Q: Which surface of the target does this minibinder cover? The target is a DUF4406 domain-containing protein from Bacteroidales.

Target sequence: MKIYISLPISGHDIEQVEARCIFTAAMLQEQGHTPISPLELDHRDPEDYEAVIGTDITALLCCDAVYFCKDWETSRGCRLEYQAAKIYGKEIILEQ

Starting binder sequence: NEAMLRRMFRFMQKNLRKRIARRRRRSGGSSREEDREYARNLTSLVMEPMLELIEEMEEEEAEQ

A model of the two together, with the target as the first chain:
Amino acid sequence: MKIYISLPISGHDIEQVEARCIFTAAMLQEQGHTPISPLELDHRDPEDYEAVIGTDITALLCCDAVYFCKDWETSRGCRLEYQAAKIYGKEIILEQ
Amino acid sequence: NEAMLRRMFRFMQKNLRKRIARRRRRSGGSSREEDREYARNLTSLVMEPMLELIEEMEEEEAEQ
């Protein structure tokens, strides 16, 4: 499956977010999936929040499933992505 | 299983190299020491959950 990785980014140490994405992507790829990391998307203007969210949602909608990392519920972006996954029938995978 | 862990290590290593290269481009040519420190920090952060996974796998094998 093509799986979008949803994790809290704002307010977190960027290196810790990068590490979490790298590990999660490796785990998903080993399970035979194609991981899609928001940190590797080509954001035209990273400071344009609306455009960033739009690009992230577009990538999510192109996936079969969404993998929600631990503590995703604390992030507005992750909560938005969760609703998008529900509405558009994407498989929802929650990190334990 | 060792084959799975080896594949995961290779994937993560490749990703780390991409992150370092991307960082160097953005900073306009960081020093070799700065790159090594970034790589060490990021590697340490990635290895924590990897070690937890290895321990979980060993526990599962012991229970079978």
């Amino acid at each position: 499956m093509k799986i979008y990785i949803s994790l809290p980014i704002s307010g977190h140490d960027i290196e810790q977010v990068e590490a979490r994405c790298i590990f999660t992507a490796a785990m998903l790829q080993e399970q035979g999936h194609t991981p899609i990391s928001p940190l590797e998307l080509d954001h035209r203007d990273p400071e344009d929040y609306e455009a960033v969210i739009g690009t992230d949602i577009t990538a999510l909608l192109c996936c079969d499933a969404v993998y929600f990392c631990k503590d995703w519920e604390t992030s507005r972006g992750c909560r938005l992505e969760y609703q998008a996954a529900k509405i558009y029938g994407k498989e929802i995978i929650l990190e334990q | 299983n060792e084959a799975m862990l080896r594949r995961m290590f290779r994937f993560m290593q490749k990703n780390l190299r991409k992150r370092i290269a991307r960082r160097r481009r953005r900073s306009g040519g960081s020093s070799r020491e700065e790159d090594r420190e970034y790589a060490r920090n990021l590697t340490s952060l990635v290895m924590e959950p990897m070690l937890e996974l290895i321990e979980e796998m060993e526990e599962e094998e012991a229970e079978q």

A: The binder's two helices lie mainly along one target helix, with Ala19, Ile22, Phe23 and Ala26 forming a nonpolar middle between Glu15 and Glu18 at one end and Gln29 and Glu30 at the other. All structures and binding changes here are computed by a structure prediction model, not measured.

Q: What happens with Arg7Leu and Arg19Tyr in the binder's first helix? These arginines form salt bridges with target Glu30 and Glu18, respectively.

A: The pair is predicted to be deleterious, so the starting design remains the baseline. The mutant has no reliable pose. Placing largely nonpolar groups beside acidic residues may be the cost.

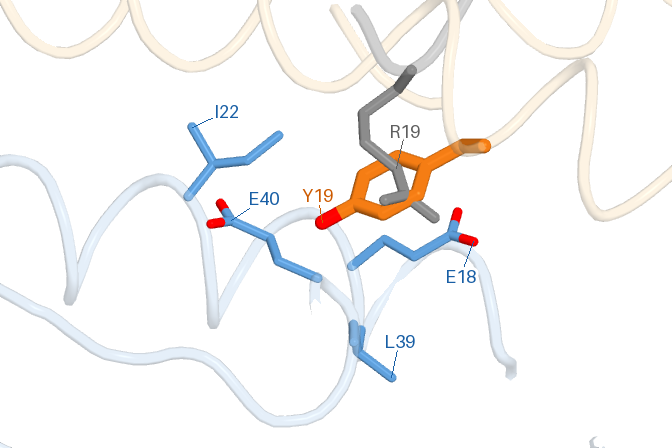
Arg19Tyr near target Glu18 and Ile22, with the old side chain gray, the new one orange and target residues blue. These views use one predicted model apiece and draw its polar contacts as dashes; some don't hold up in repeat predictions, and the text doesn't count them.

Q: What about Met4Tyr with Leu42Trp? Met4 rests against target Glu30, and Leu42, in the second helix, against Glu18, Ala19 and Ile22.

A: Predicted binding is greatly reduced, and the binder's placement becomes uncertain. Tryptophan may be too bulky for the space leucine fills, though Tyr4 could also contribute.

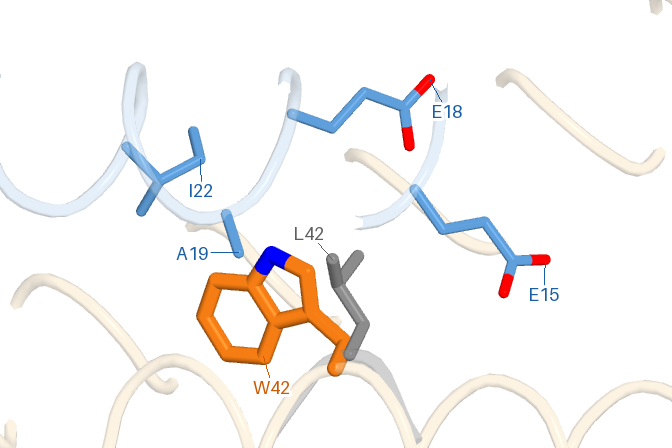
Leu42Trp beside target Glu18, Ala19 and Ile22.

Q: And Met8Phe with Leu16Asp? Met8 lies across target Phe23, Ala26, Met27 and Glu30, while Leu16 grazes Ile22.

A: This mutant comes out far behind in the prediction, with no dependable pose. A rigid ring may fit less well than flexible methionine, and aspartate brings negative charge toward an acidic target.

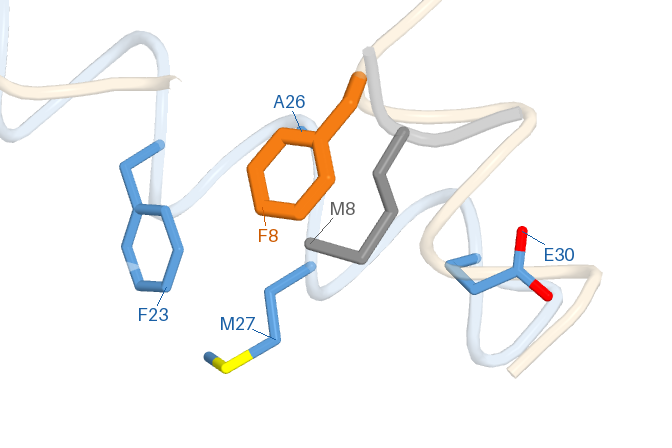
Met8Phe by target Phe23, Ala26, Met27 and Glu30, with the mutant overlaid on the baseline pose.

Q: How do Phe11Tyr and Arg19Gln fare? Phe11 touches target Ala25, Ala26 and Gln29, and Arg19 pairs with Glu18.

A: They are predicted to boost binding greatly, and both enter the baseline. Tyr11 now contacts Ala26, Gln29 and Glu30. Gln19 hydrogen-bonds to Glu18 and lies against Ile22, and binder Asn15 gains a hydrogen bond to Gln29. Both new residues combine packing with a polar tip, which plausibly suits the borders of the nonpolar patch, but neither can be credited alone.

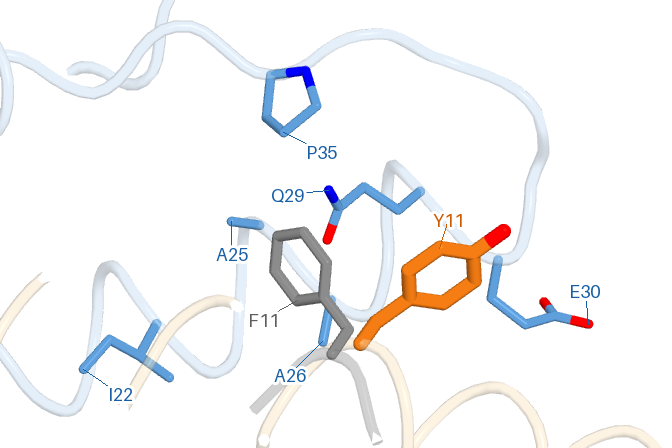
Phe11Tyr beside target Ala25, Ala26, Gln29 and Glu30.

Q: What of Tyr11Leu with Leu16Tyr? Tyr11 covers target Ala26, Gln29 and Glu30, and Leu16 is at the fringe of Ile22.

A: The prediction is strongly deleterious, and the model cannot place the binder with confidence. Leucine may lack the reach of a ring at position 11, or tyrosine may crowd position 16.

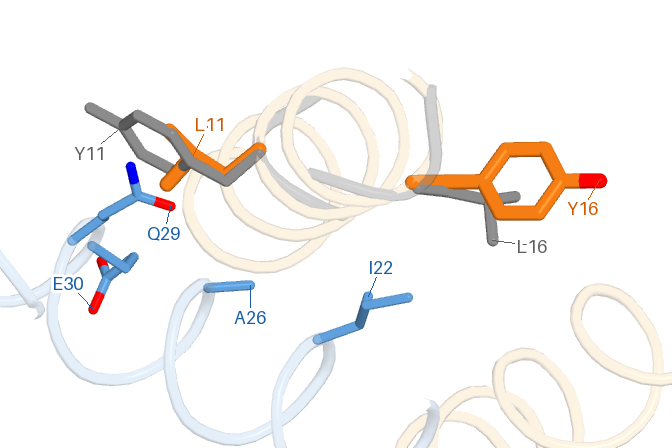
Tyr11Leu and Leu16Tyr near target Ile22, Ala26, Gln29 and Glu30.

Q: Suppose the substitutions are Arg22Gln and Pro49Lys. Binder Arg22 leans on Glu40, beyond the main target helix, and Pro49 on target Phe23.

A: Predicted binding is reduced. Gln22 only skims Leu39, Glu40 and Leu41. Lys49 still touches Phe23, but binder Met50 no longer does. Removing a positive charge near Glu40 and adding one beside an aromatic ring could each be unfavorable.

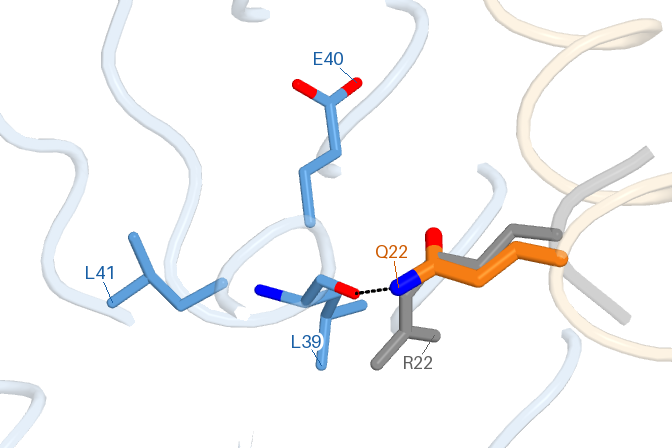
Arg22Gln near target Leu39, Glu40 and Leu41.

Q: What do Leu16Asn and Arg26Thr do? Leu16 brushes target Ile22, and Arg26 just reaches target His43 and Pro46.

A: They are predicted to be very harmful, leaving no trustworthy pose. Such light contacts do not explain this. Both new residues favor helices less, so the binder's own fold may suffer.

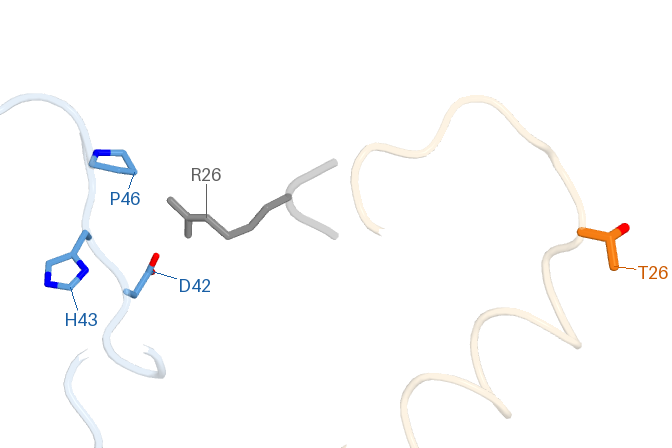
Arg26Thr near target Asp42, His43 and Pro46, with the mutant overlaid on the baseline pose.

Q: And Arg26Tyr with Pro49Gly? Arg26 has that faint contact with target His43 and Pro46, while Pro49 sits on Phe23.

A: The mutant comes out behind in the prediction. Tyr26 hardly reaches target Asp42, and Gly49 hardly reaches Phe23, which loses binder Met50 but gains Met12 and Leu53. Glycine may leave a gap over the ring, though Tyr26 could share the blame.

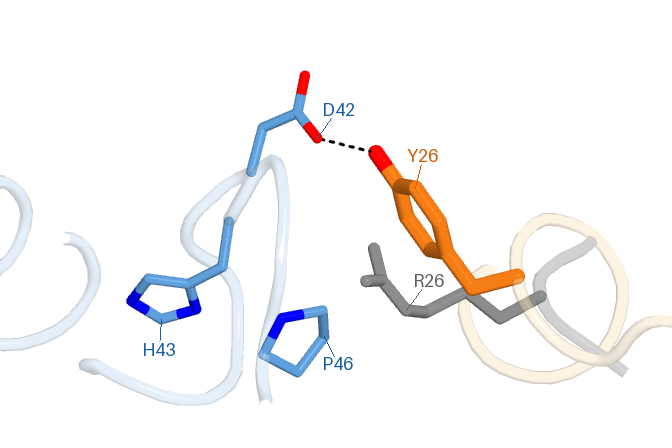
Arg26Tyr near target Asp42, His43 and Pro46.

Q: How about Lys18His with Leu45Val? Binder Lys18 makes a salt bridge with target Glu40, and Leu45 lies against Glu15 and Gln16.

A: Predicted binding drops sharply, and no clear pose emerges. Mostly neutral histidine is a poor stand-in for lysine's charge, and valine is shorter than leucine and less suited to helices. Either could matter.

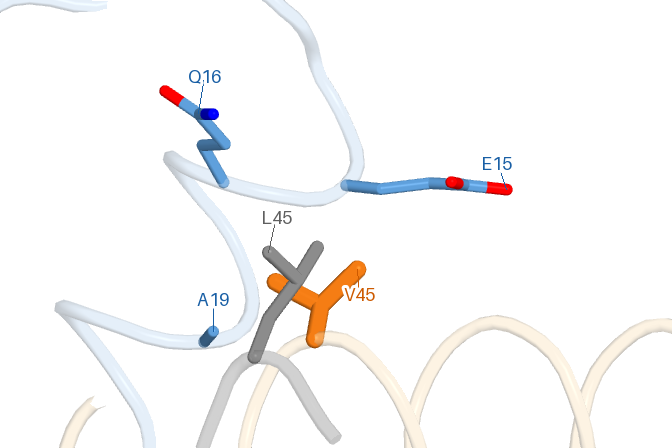
Leu45Val beside target Glu15, Gln16 and Ala19.

Q: What does Arg7Asn do alone? Arg7 lies against target Glu30 and forms a salt bridge with it.

A: It is predicted to be beneficial and joins the baseline. Asn7 scarcely touches Glu30, while binder Leu16 now settles against Ile22. The salt bridge is evidently dispensable in the model, perhaps because exposed charge pairs compete with water. The local contacts do not explain the gain.

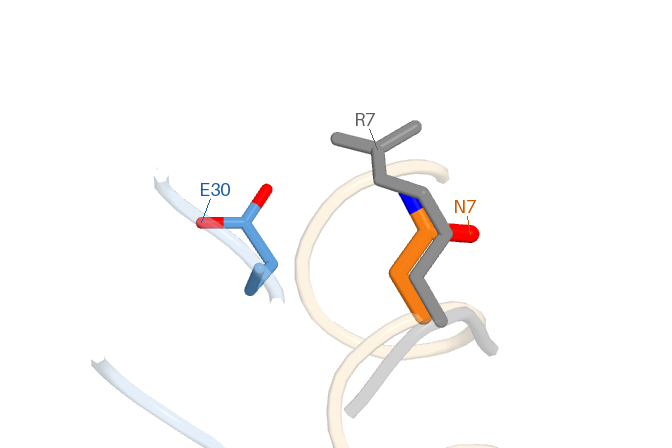
Arg7Asn beside target Glu30.

Q: What about Ala3Arg with Asn15Lys? Ala3 has no lasting target contact, while Asn15 touches Ile22 and hydrogen-bonds to Gln29.

A: They are predicted to diminish binding. Arg3 also stays clear of the target. Lys15 keeps the Ile22 contact but trades the Gln29 bond for a salt bridge with Glu40, and binder Gln19 and Leu42 lose their packing on Ile22. The new charge pair may not repay that disturbance.

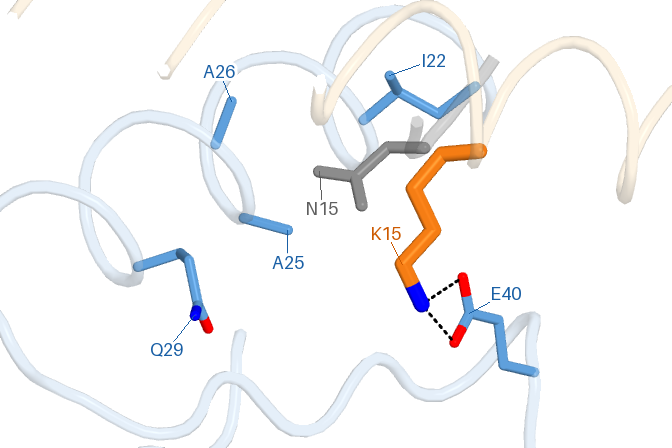
Asn15Lys among target Ile22, Gln29 and Glu40.

Q: And Asp35Phe? Asp35, in the second helix, makes no steady contact with the target.

A: Predicted binding is reduced. Phe35 makes none either, and binder Leu16 slips off Ile22. The cause is unclear from the contacts, and may lie within the binder.

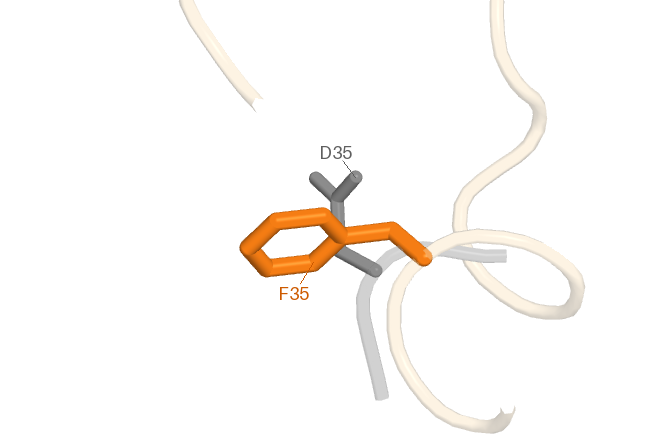
Asp35Phe, with no target residue close enough to be drawn.

Q: What follows from Gln19Arg and Leu45Phe? Gln19 hydrogen-bonds to target Glu18 and touches Ile22, and Leu45 meets Glu15 and Gln16.

A: The mutant falls far behind in the prediction and lacks a convincing pose. Arg19 allows a pose in the starting design, which casts some suspicion on the bulky Phe45, but reversing the earlier substitution may cost something too.

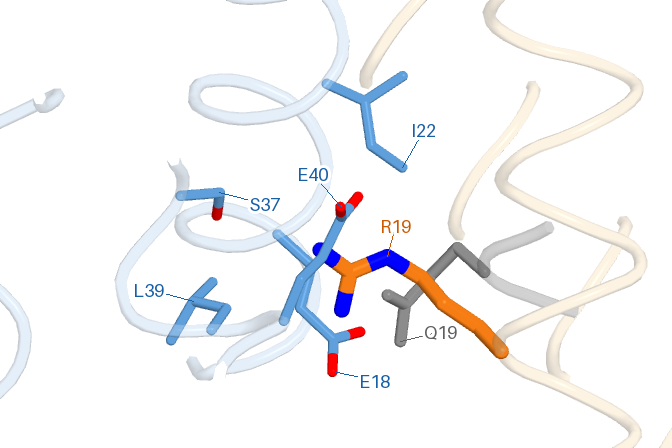
Gln19Arg near target Glu18, Ile22 and Glu40.

Q: How do Met8Trp and Asn41Tyr turn out? Met8 spans target Phe23, Ala26, Met27 and Glu30, and Asn41 grazes Glu15.

A: They are predicted to be strongly deleterious, and the pose is unresolved. As with phenylalanine, a ring at position 8 may not fit, although Tyr41 adds bulk of its own.

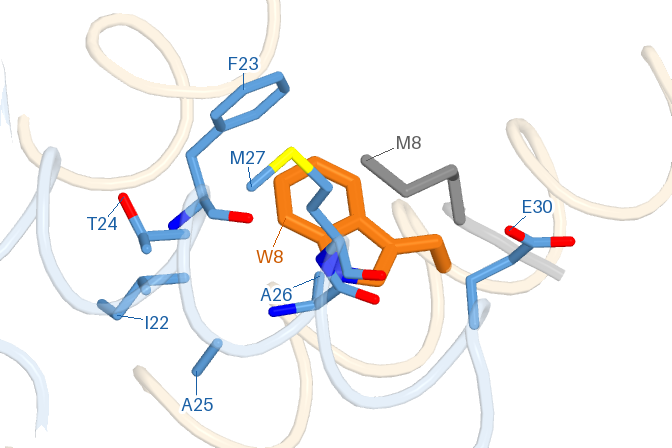
Met8Trp by target Phe23, Ala26, Met27 and Glu30, with the mutant overlaid on the baseline pose.

Q: What about Leu45Arg with Val46Ile? Leu45 contacts target Glu15 and Gln16, and Val46 contacts Ala19 and Ile22.

A: Predicted binding is much reduced, with no reliable placement. Arginine could in principle pair with Glu15, but leucine's shape may matter more, and even isoleucine's extra carbon might crowd Ala19.

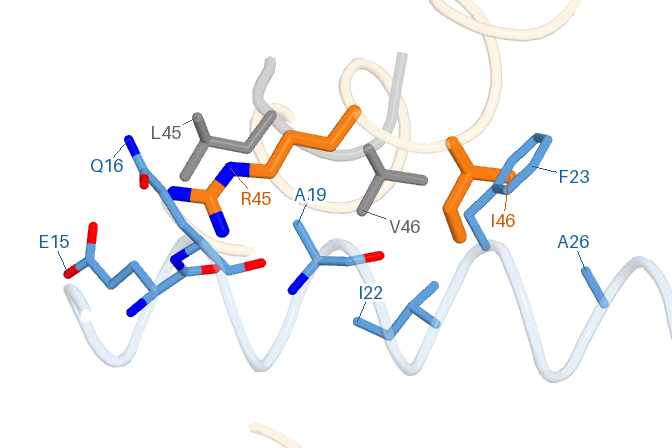
Leu45Arg and Val46Ile near target Glu15, Gln16, Ala19 and Ile22, with the mutant overlaid on the baseline pose.

Q: And Pro49Leu with Glu58Ala? Pro49 rests on target Phe23, and Glu58 has no stable target contact.

A: This mutant comes out ahead in the prediction, and both substitutions enter the baseline. Leu49 reaches Ala19 and Arg20 as well as Phe23, while Ala58 stays away from the target. Leucine probably covers this patch better than proline, lysine or glycine, and removing proline may steady the helix. An indirect effect of Ala58 remains possible.

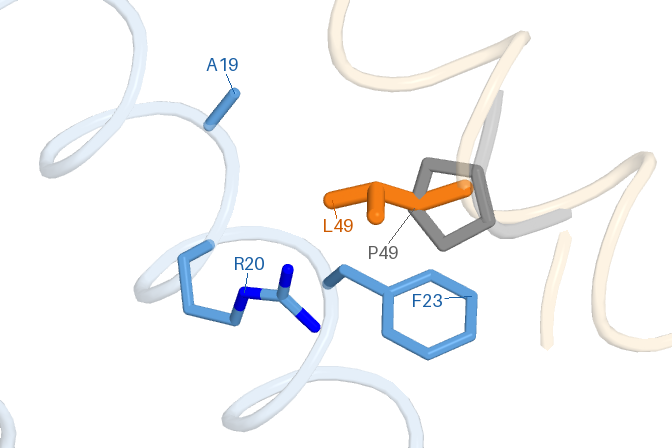
Pro49Leu against target Ala19, Arg20 and Phe23.

Q: What happens with Met8Val and Glu55Arg? Met8 touches target Phe23, Ala26, Met27 and Glu30, while Glu55 makes no regular contact.

A: The pair is predicted to be very harmful, and the pose is uncertain. Valine is probably too short to replace methionine, though the charge reversal may also affect the binder.

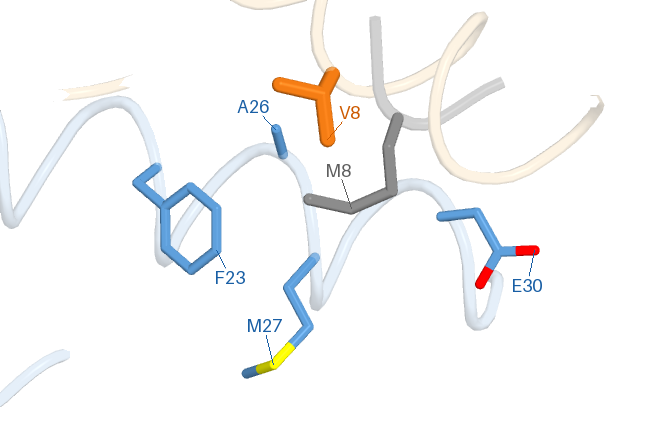
Met8Val by target Phe23, Ala26, Met27 and Glu30, with the mutant overlaid on the baseline pose.

Q: What if Met8Val comes with Leu45Ala? Met8 has those same partners, and Leu45 lies on target Glu15 and Gln16.

A: Predicted binding is again greatly reduced. Val8 keeps Phe23 and Ala26 but loses Met27 and Glu30, and Ala45 retains only Gln16. The shorter side chains appear to leave both ends of the target helix less well covered.

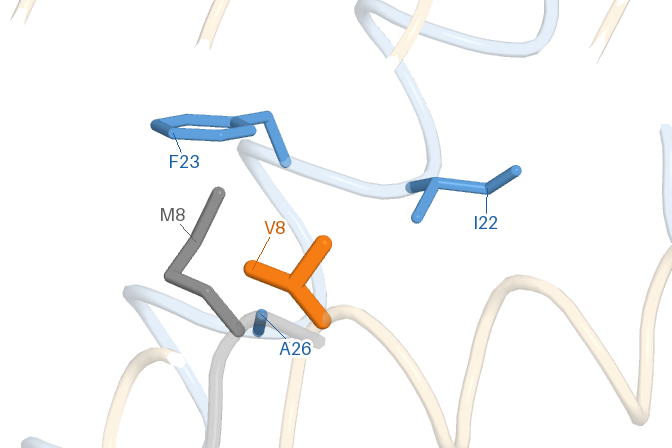
Met8Val near target Ile22, Phe23 and Ala26, with the baseline binder overlaid on the mutant's pose.

Q: How about Asn7His with Leu42Val? Asn7 skims target Glu30, and Leu42 sits against Glu18, Ala19 and Ile22.

A: They are predicted to diminish binding greatly. His7 hydrogen-bonds to Glu30, but binder Met8 and Tyr11 lose contact with that residue. Val42 touches Glu15, Glu18 and Ala19 but misses Ile22. The lost packing may outweigh the added hydrogen bond.

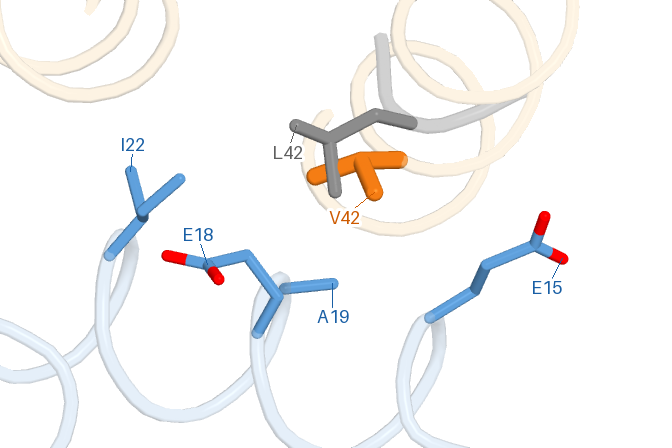
Leu42Val beside target Glu15, Glu18, Ala19 and Ile22.

Q: Which design is best overall?

A: It is the baseline carrying Arg7Asn, Phe11Tyr, Arg19Gln, Pro49Leu and Glu58Ala. Its interface is modelled with confidence, and its predicted binding is far better than that of the starting design.

Final binder sequence: NEAMLRNMFRYMQKNLRKQIARRRRRSGGSSREEDREYARNLTSLVMELMLELIEEMAEEEAEQ

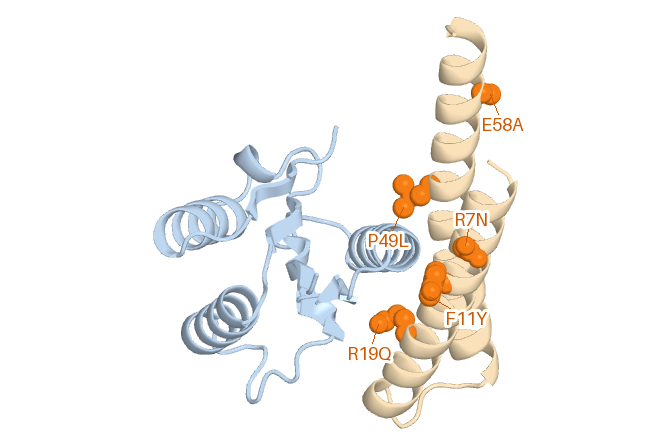
The final complex, with the target pale blue, the binder pale orange and the side chains that differ from the start as orange spheres.

Q: What does this target want from a binder?

A: The predictions favor well-fitted aliphatic side chains along the target helix. Binder Met8 spans Phe23 through Glu30, and Met12, Leu49, Met50 and Leu53 surround Phe23. Leu16, Leu42 and Val46 cover Ile22, and Leu45 meets Glu15 and Gln16. At the borders, they favor neutral residues that both pack and offer a polar group: Tyr11 and Asn15 by Gln29, and Gln19 and Tyr38 by Glu18. Arg22 supplies a positive charge for target Glu40.

They disfavor larger or smaller replacements at binder positions 8, 42 and 45, polar or aromatic ones at 16, and lysine or glycine at 49, although all that evidence comes from paired substitutions. They also argue against giving up packing to gain a salt bridge or hydrogen bond, and against assuming that a position with no target contact is free to change.